# Mutating a nanobody against a molybdopterin synthase subunit

The starting design was a nanobody modelled against a largely helical face of the molybdopterin synthase sulfur carrier subunit from Alphaproteobacteria.

Target sequence: MKILYFSWLKEKVGKSLEEIEKPNEVHSIKDLIEFLENSSANHQNAFKHLKSIKVAVNKEFADFETLINEKDEIAFFPPVTGG

Starting design: QVQLQESGGGLVQAGGSLRLSCAASGNSISTPFMGWYRQAPGKEREFVAGIFFSYPNYADSVKGRFTISRDNAKNTVYLQMNSLKPEDTAVYYCAAKERYKKEFYWGQGTQVTVSS

A model of the two together, with the target as the first chain:
């Protein structure tokens, strides 16, 4: 699966893109976040405050309960608000 | 609640090896993450190695020298430390997390001292 990081998430993770084989224990975005935050100190720091993070699956807004598949493209990015 | 007990620390000469153990007890909840952090005097605690389910990860400074492994039957994680260097000198802490939690359980630490 392909994972994209934008803005301050890219800065904290230290990369804009990574590809992983989906772990057997990962079924939802929530599971993926748990896997990623346990994979390095940078990822742990990046995912520290989930309220500051939005997700898209295959270019469509998603939530943390969204189920994901091996070939999905996952994007993590900050909230975009008008105010 | 989870209690963690480290063992296997000590004094070793540079180039030597040590094996740390951390036994988890007192839980009714699984801890899919277990791992090791270290803290040298005057420095912040830093990640060394972790295992999430069966997936190990390592800090760059220890890759190729340290190996983490897990025995689920004994609720124990091990850190095999080879080719030890004086800069590996630190207190080594065992860490664990419950599923979907951010907070770590911590052991009391075990001293590793590598002399030249």
């Amino acid at each position: 699966m392909k994972i994209l990081y934008f803005s301050w998430l890219k800065e904290k993770v230290g990369k804009s893109l990574e590809e992983i084989e989906k772990p057997n224990e990962v079924h939802s975005i929530k599971d993926l976040i748990e896997f990623l935050e346990n994979s390095s100190a940078n990822h742990q720091n990046a995912f520290k405050h989930l309220k500051s993070i939005k997700v898209a699956v295959n270019k469509e807004f998603a939530d943390f309960e969204t189920l994901i598949n091996e070939k999905d493209e996952i994007a993590f990015f900050p909230p975009v608000t008008g105010g | 609640q989870v209690q963690l007990q480290e063992s296997g620390g000590g004094l070793v000469q540079a180039g030597g090896s040590l094996r740390l153990s951390c036994a988890a007890s007192g839980n009714s909840i699984s801890t899919p993450f277990m791992g090791w952090y270290r803290q040298a005097p005057g420095k912040e605690r830093e990640f060394v190695a972790g295992i999430f389910f069966s997936y190990p990860n390592y800090a760059d400074s220890v890759k190729g020298r340290f190996t983490i492994s897990r025995d689920n039957a004994k609720n124990t994680v091990y850190l095999q430390m080879n080719s030890l260097k004086p800069e590996d000198t630190a207190v080594y802490y065992c860490a664990a997390k419950e599923r979907y939690k951010k907070e770590f359980y911590w052991g009391q630490g075990t001293q590793v001292t590598v002399s030249s």

All structures were predicted by computer, and all outcomes were calculated from their interfaces rather than measured. Numbering is sequential along each chain and follows no antibody scheme.

In the binder's CDR1, Phe33 rested on target Asn38. In CDR2, Phe52 covered target Glu34, Phe35 and Asn38, while Phe53 met target Glu25 and Asn57 met target Ser39. Binder Tyr55 lay against target Pro23 and Phe35 and hydrogen-bonded to Glu25.

CDR3 supplied positive charge: Lys97 and Lys102 formed salt bridges with target Glu37, and Arg99 with target Asp31 and Glu34. Binder Tyr100 lay across target Lys30, Asp31 and Glu34, and binder Phe104 touched target Gln44. This design was the first template, the running best on which mutants were built and against which they were compared.

## I29S+Y100L+K102R

Predicted binding was weaker with I29S+Y100L+K102R. Binder Leu100 kept the tyrosine's contacts with target Lys30 and Glu34 but lost Asp31. Arg102, like the lysine, bonded to target Glu37 and the Phe47 backbone, and it also reached Lys48. Target Glu25 lost its hydrogen bond from binder Tyr55 and gained a backbone bond from Arg99. Binder position 29 made no lasting contact, and no single mutation could be blamed.

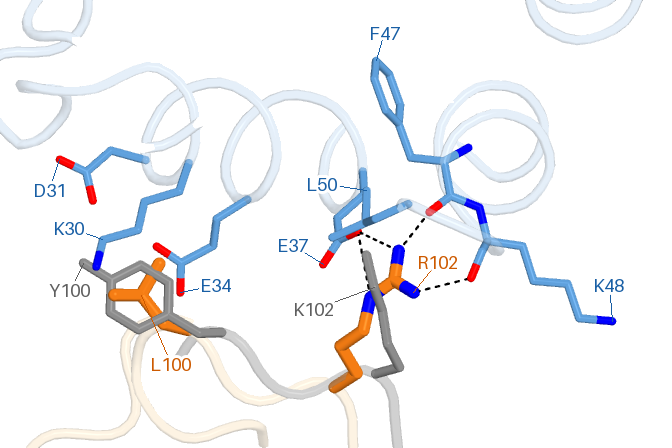
K102R and Y100L near target Lys30, Asp31, Glu34, Glu37 and Lys48, with old side chains gray, new ones orange and target residues blue. Throughout, dashed lines are the polar contacts of just the one model drawn; only those that persist from model to model count as bonds in the text.

## P32A

P32A was predicted to be harmful. Proline and alanine at this CDR1 position both only grazed target Glu34, but binder Tyr55 lost its hydrogen bond to target Glu25. Proline restricts the backbone, so the cost may have come indirectly, through loop shape.

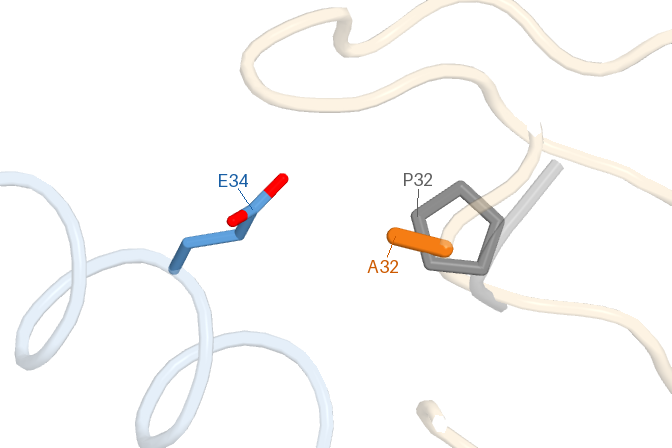
P32A beside target Glu34.

## P32A+F33W+Y100L

The combination P32A+F33W+Y100L weakened predicted binding. Binder Trp33 rested on target Asn38 as the phenylalanine had, while Ala32 made no stable contact and Leu100 gave up target Asp31. Binder Tyr55 and Lys102 also lost their hydrogen bonds to the target, so the losses extended beyond the mutated sites.

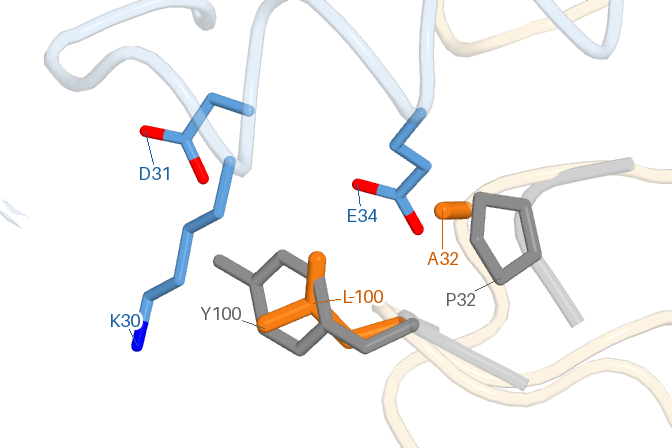
Y100L and P32A with target Lys30, Asp31 and Glu34.

## F33N

F33N was predicted to be damaging. Binder Asn33 replaced ring packing with a hydrogen bond to target Asn38, while binder Lys97 lost its own bond to that residue. A broad surface over the target's amide apparently served better than a small polar partner.

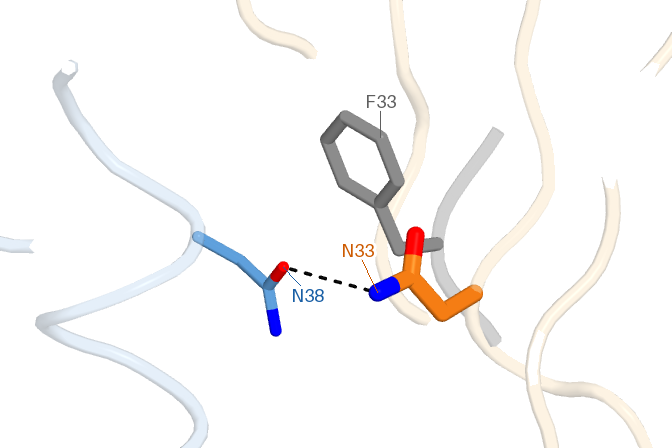
F33N next to target Asn38.

## F33T+Y55N+R99K

Predicted binding fell sharply with F33T+Y55N+R99K. The mutant could not be placed reliably, leaving its contacts unknown. It lacked the rings that had covered target Asn38, Pro23 and Phe35, as well as the arginine that had bridged Asp31 and Glu34. Disturbing all three binder loops may have left too little to anchor it.

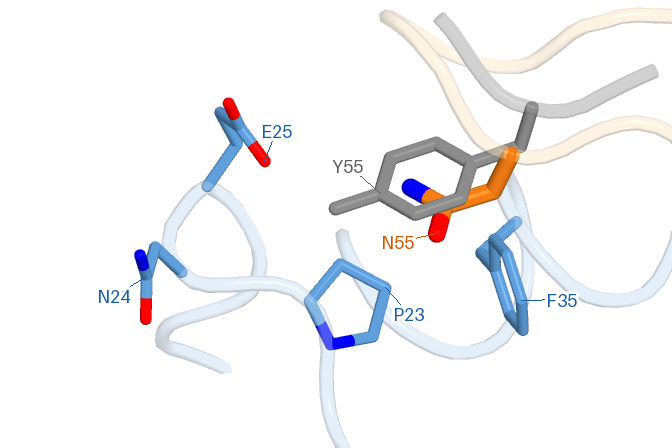
Y55N with target Pro23, Glu25 and Phe35.

## P32G+Y55I+Y100R

P32G+Y55I+Y100R gave weaker predicted binding. Binder Arg100 formed salt bridges with target Asp31 and Glu34 but also sat close to the positive Lys30. Binder Ile55 retained target Phe35 while losing Pro23 and Glu25, and binder Gly32 had no regular partner. Repulsion, lost packing or a looser loop could have outweighed the new charge pairs.

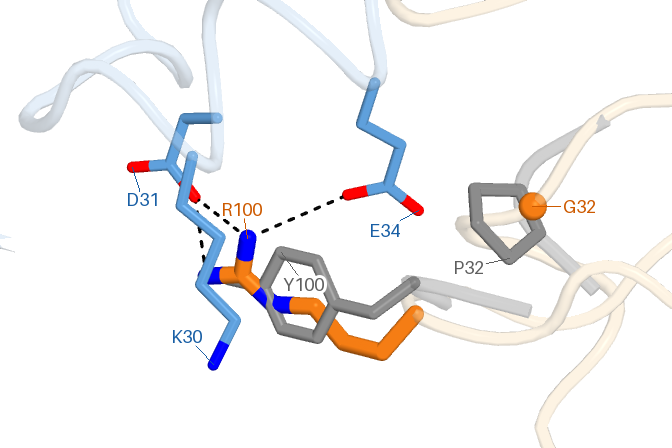
Y100R and P32G near target Lys30, Asp31 and Glu34.

## F52V+F53Y+K102I

F52V+F53Y+K102I was predicted to be severely damaging. In CDR2, the smaller Val52 no longer reached target Glu34, although Tyr53 added contact with target Phe35. In CDR3, Ile102 lost all of the lysine's interactions with target Glu37 and Phe47. That was a plausible cause, since a hydrocarbon side chain offers neither charge nor hydrogen bonds, but this mutant did not isolate it.

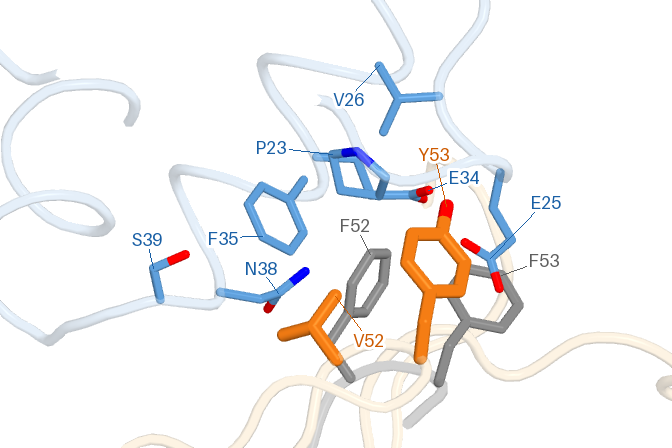
F52V and F53Y among target Glu25, Glu34, Phe35 and Asn38.

## F52I+Y100L+K102R

Predicted binding was stronger with F52I+Y100L+K102R, which became the template. Binder Ile52 held target Phe35 and Asn38 but left Glu34, and neighbouring Phe53 spread onto target Pro23 and Phe35. Binder Arg102 kept the bonds to target Glu37 and Phe47, adding one to the Lys48 backbone and a contact with Leu50. Leu100 again lost target Asp31, and binder Arg99 bonded to the target Glu25 backbone as Tyr55 released that residue.

Y100L+K102R had weakened predicted binding alongside I29S. The contrast suggested that Ile52 helped, that Ser29 hurt, or both.

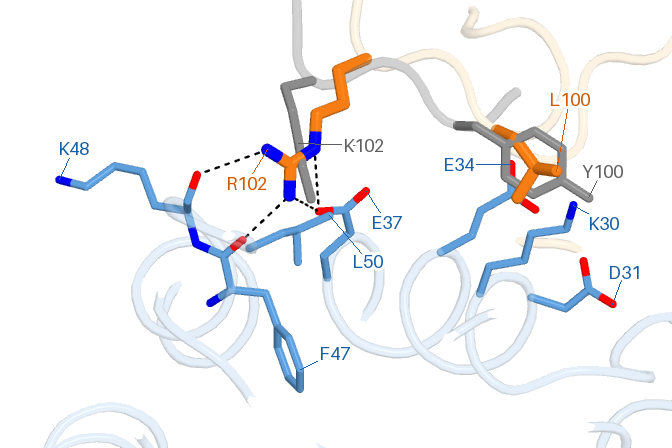
K102R and Y100L with target Lys30, Glu34, Glu37, Phe47, Lys48 and Leu50.

## I52L+N57D+R102S

On the new template, I52L+N57D+R102S made predicted binding much weaker. No dependable binding arrangement emerged. Binder Ser102 lacked the charge and reach that had engaged target Glu37, and binder Asp57, replacing the residue beside target Ser39, brought negative charge to an already acidic face. Either could have contributed, as could the altered branching at binder position 52.

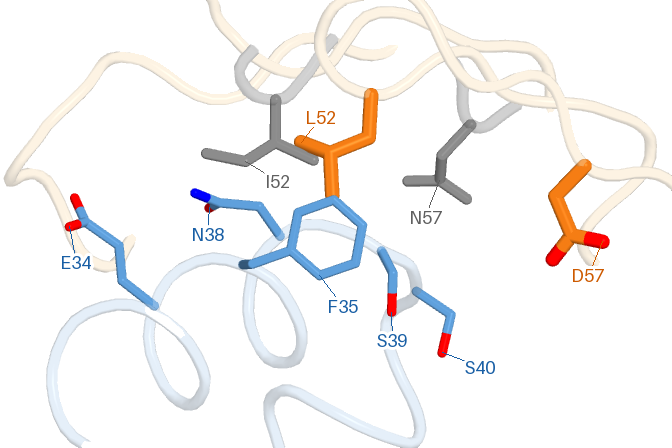
I52L and N57D near target Phe35, Asn38 and Ser39.

## F53L

F53L alone was predicted to be very harmful, and it left the binder's placement uncertain. In the template, Phe53 had lain against target Pro23, Glu25 and Phe35. Because leucine is also hydrophobic, the site seemed to need the ring's size or flat shape.

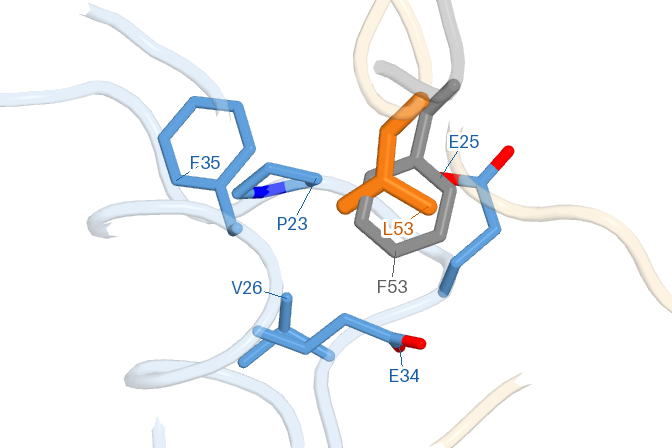
F53L laid onto the template's pose, beside target Pro23, Glu25 and Phe35.

## F33W

F33W was predicted to be advantageous and was carried forward. Binder Trp33 leaned on target Asn38, just as phenylalanine had. The larger ring may have covered the amide more fully, which would fit the poorer result with asparagine. Its earlier appearance in a weaker-predicted mutant had involved other mutations and a different template.

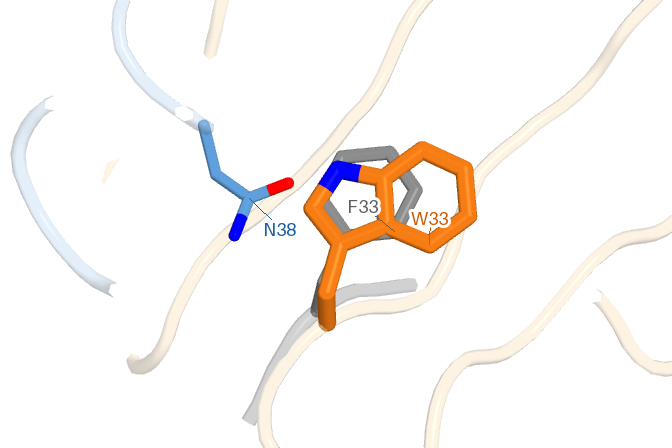
F33W against target Asn38.

## I52Q+F53R+L100G

With I52Q+F53R+L100G, predicted binding was far weaker, and the model gave no trustworthy pose. Polar side chains replaced two hydrophobic binder residues that had covered target Phe35, while glycine removed the side chain lying on target Lys30 and Glu34. The combined loss of nonpolar surface was a likely explanation.

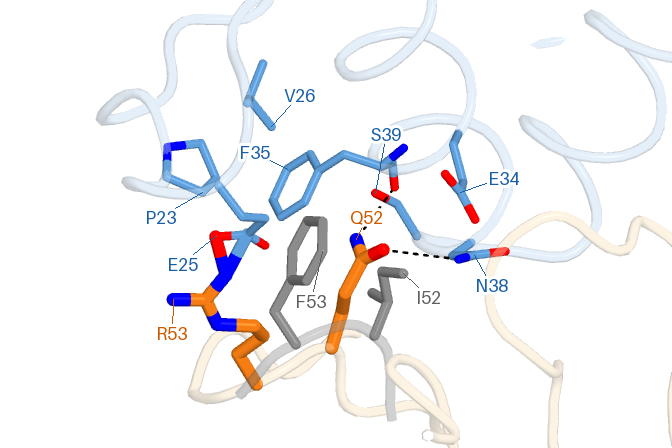
I52Q and F53R with target Pro23, Glu25, Phe35 and Asn38.

## I52V+F53I+R102Y

I52V+F53I+R102Y was predicted to be highly damaging. Its contacts could not be assigned with confidence. Both CDR2 positions stayed hydrophobic but offered smaller side chains to target Phe35, and binder Tyr102 had no charge to pair with target Glu37. The result echoed earlier replacements at binder positions 53 and 102 without separating their effects.

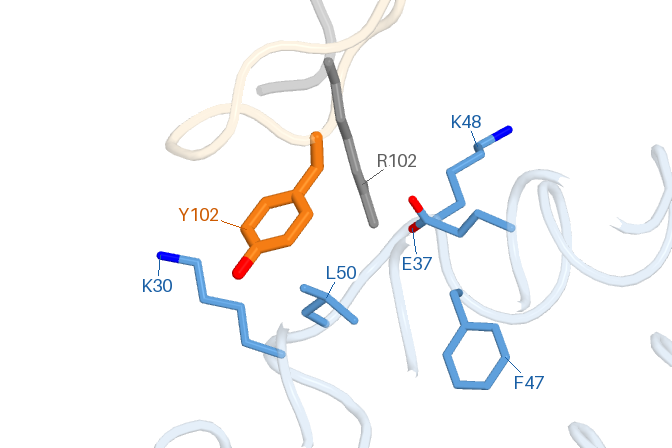
R102Y near target Glu37, Phe47, Lys48 and Leu50.

## F104A

F104A was predicted to be harmless but brought no clear gain, so the template stayed unchanged. Although binder Phe104 had touched target Gln44 in the starting design, it had no persistent contact by this stage, and neither did alanine. The ring appeared dispensable.

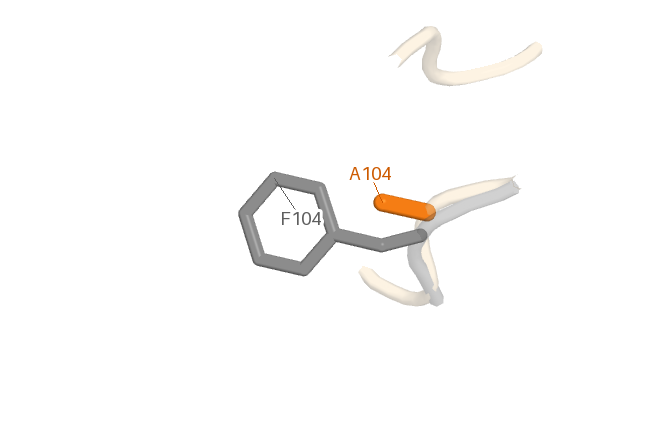
F104A, with no target residue close enough to be drawn.

## W33S+L100K+R102E

A large drop in predicted binding followed W33S+L100K+R102E. The mutant found no convincing position on the target. Judging from the template, binder Glu102 would have faced the like-charged target Glu37, and binder Lys100 would have approached target Lys30. Serine also removed the ring over target Asn38, so all three mutations were plausible liabilities.

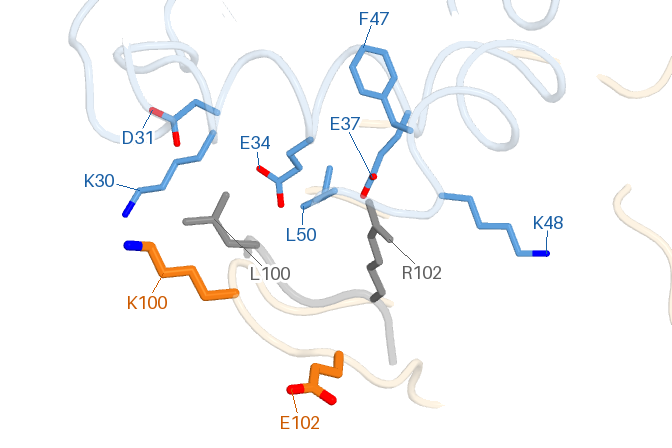
R102E and L100K laid onto the template's pose, near target Lys30, Glu34 and Glu37.

## R102V

Predicted binding was much weaker with R102V. Binder Val102 lost the salt bridge to target Glu37, the backbone hydrogen bonds to Phe47 and Lys48, and the contact with Leu50. Binder Arg99 regained a salt bridge with target Glu34, absent in the template, but this did not compensate. The single mutation supported the need for a long, positive side chain here.

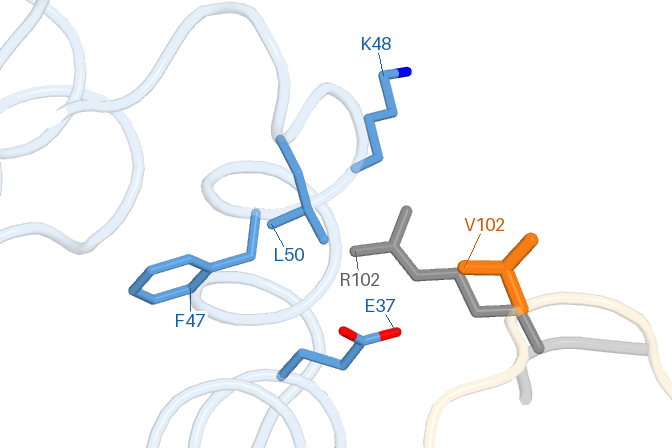
R102V with target Glu37, Phe47, Lys48 and Leu50.

## T31V+P32A+F104A

T31V+P32A+F104A was predicted to be helpful and became the template. Binder positions 31 and 104 had no stable target contact before or after, and position 32 still only brushed target Glu34. Elsewhere, binder Arg99 recovered its salt bridge with target Glu34, while Phe53 left target Pro23. These contacts did not clearly explain the gain. P32A alone had been predicted to harm the starting design, so its effect may have depended on context or been outweighed here.

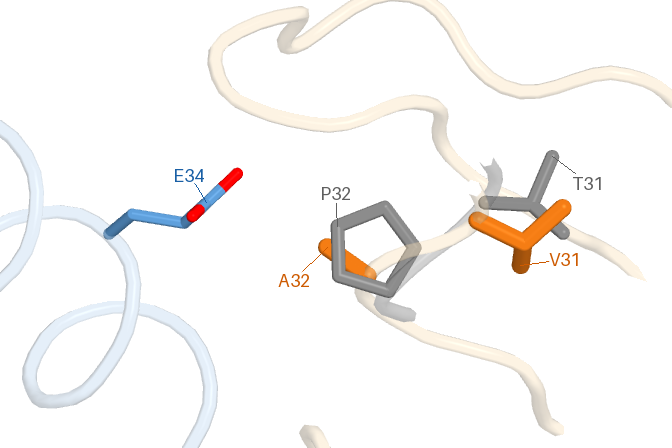
P32A and T31V beside target Glu34.

## The resulting design

That mutant was the best overall, with far stronger predicted binding than the starting design and a confidently modelled interface. It carried T31V+P32A+F33W+F52I+Y100L+K102R+F104A.

Final sequence: QVQLQESGGGLVQAGGSLRLSCAASGNSISVAWMGWYRQAPGKEREFVAGIIFSYPNYADSVKGRFTISRDNAKNTVYLQMNSLKPEDTAVYYCAAKERLKREAYWGQGTQVTVSS

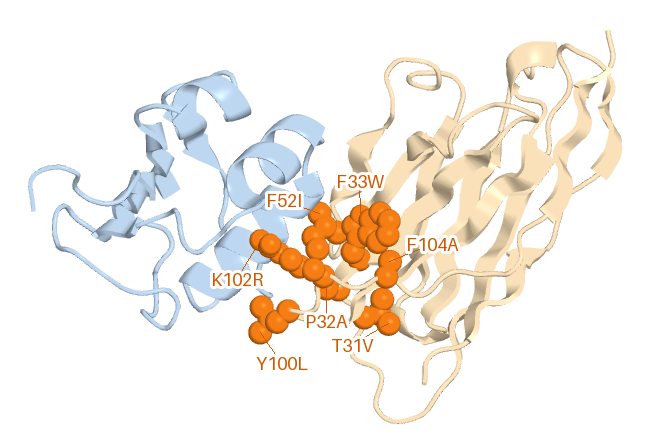
The whole final complex, with the target pale blue, the binder pale orange and side chains that differ from the start as orange spheres.

## What this target wants from a binder

The predictions favored a hydrophobic CDR2 cluster around target Phe35, made of binder Ile52, Phe53 and Tyr55. The ring at 53 had the clearest support, since even leucine was a very poor substitute. Tyr55 was replaced only in combinations, and both weakened predicted binding. Nearby, target Asn38 was best served by a large aromatic at binder position 33, with tryptophan ahead of phenylalanine and phenylalanine ahead of asparagine.

In CDR3, the predictions favored long, positive side chains facing the acidic helix. Binder Arg102 paired with target Glu37 while bonding to the backbone of Phe47 and Lys48, and binder Arg99 paired with target Asp31 and Glu34. Uncharged Leu100 was accommodated beside target Lys30, though it was never shown to beat tyrosine. Binder Asn57 and Lys97 made contacts that went untested, and position 104 needed no ring.

The predictions argued against shrinking the aromatics at binder positions 33 and 53 or removing the long, positive side chain at 102. Less directly, from combined mutations only, they also disfavored polar replacements in the CDR2 cluster and a positive charge at binder position 100, next to target Lys30.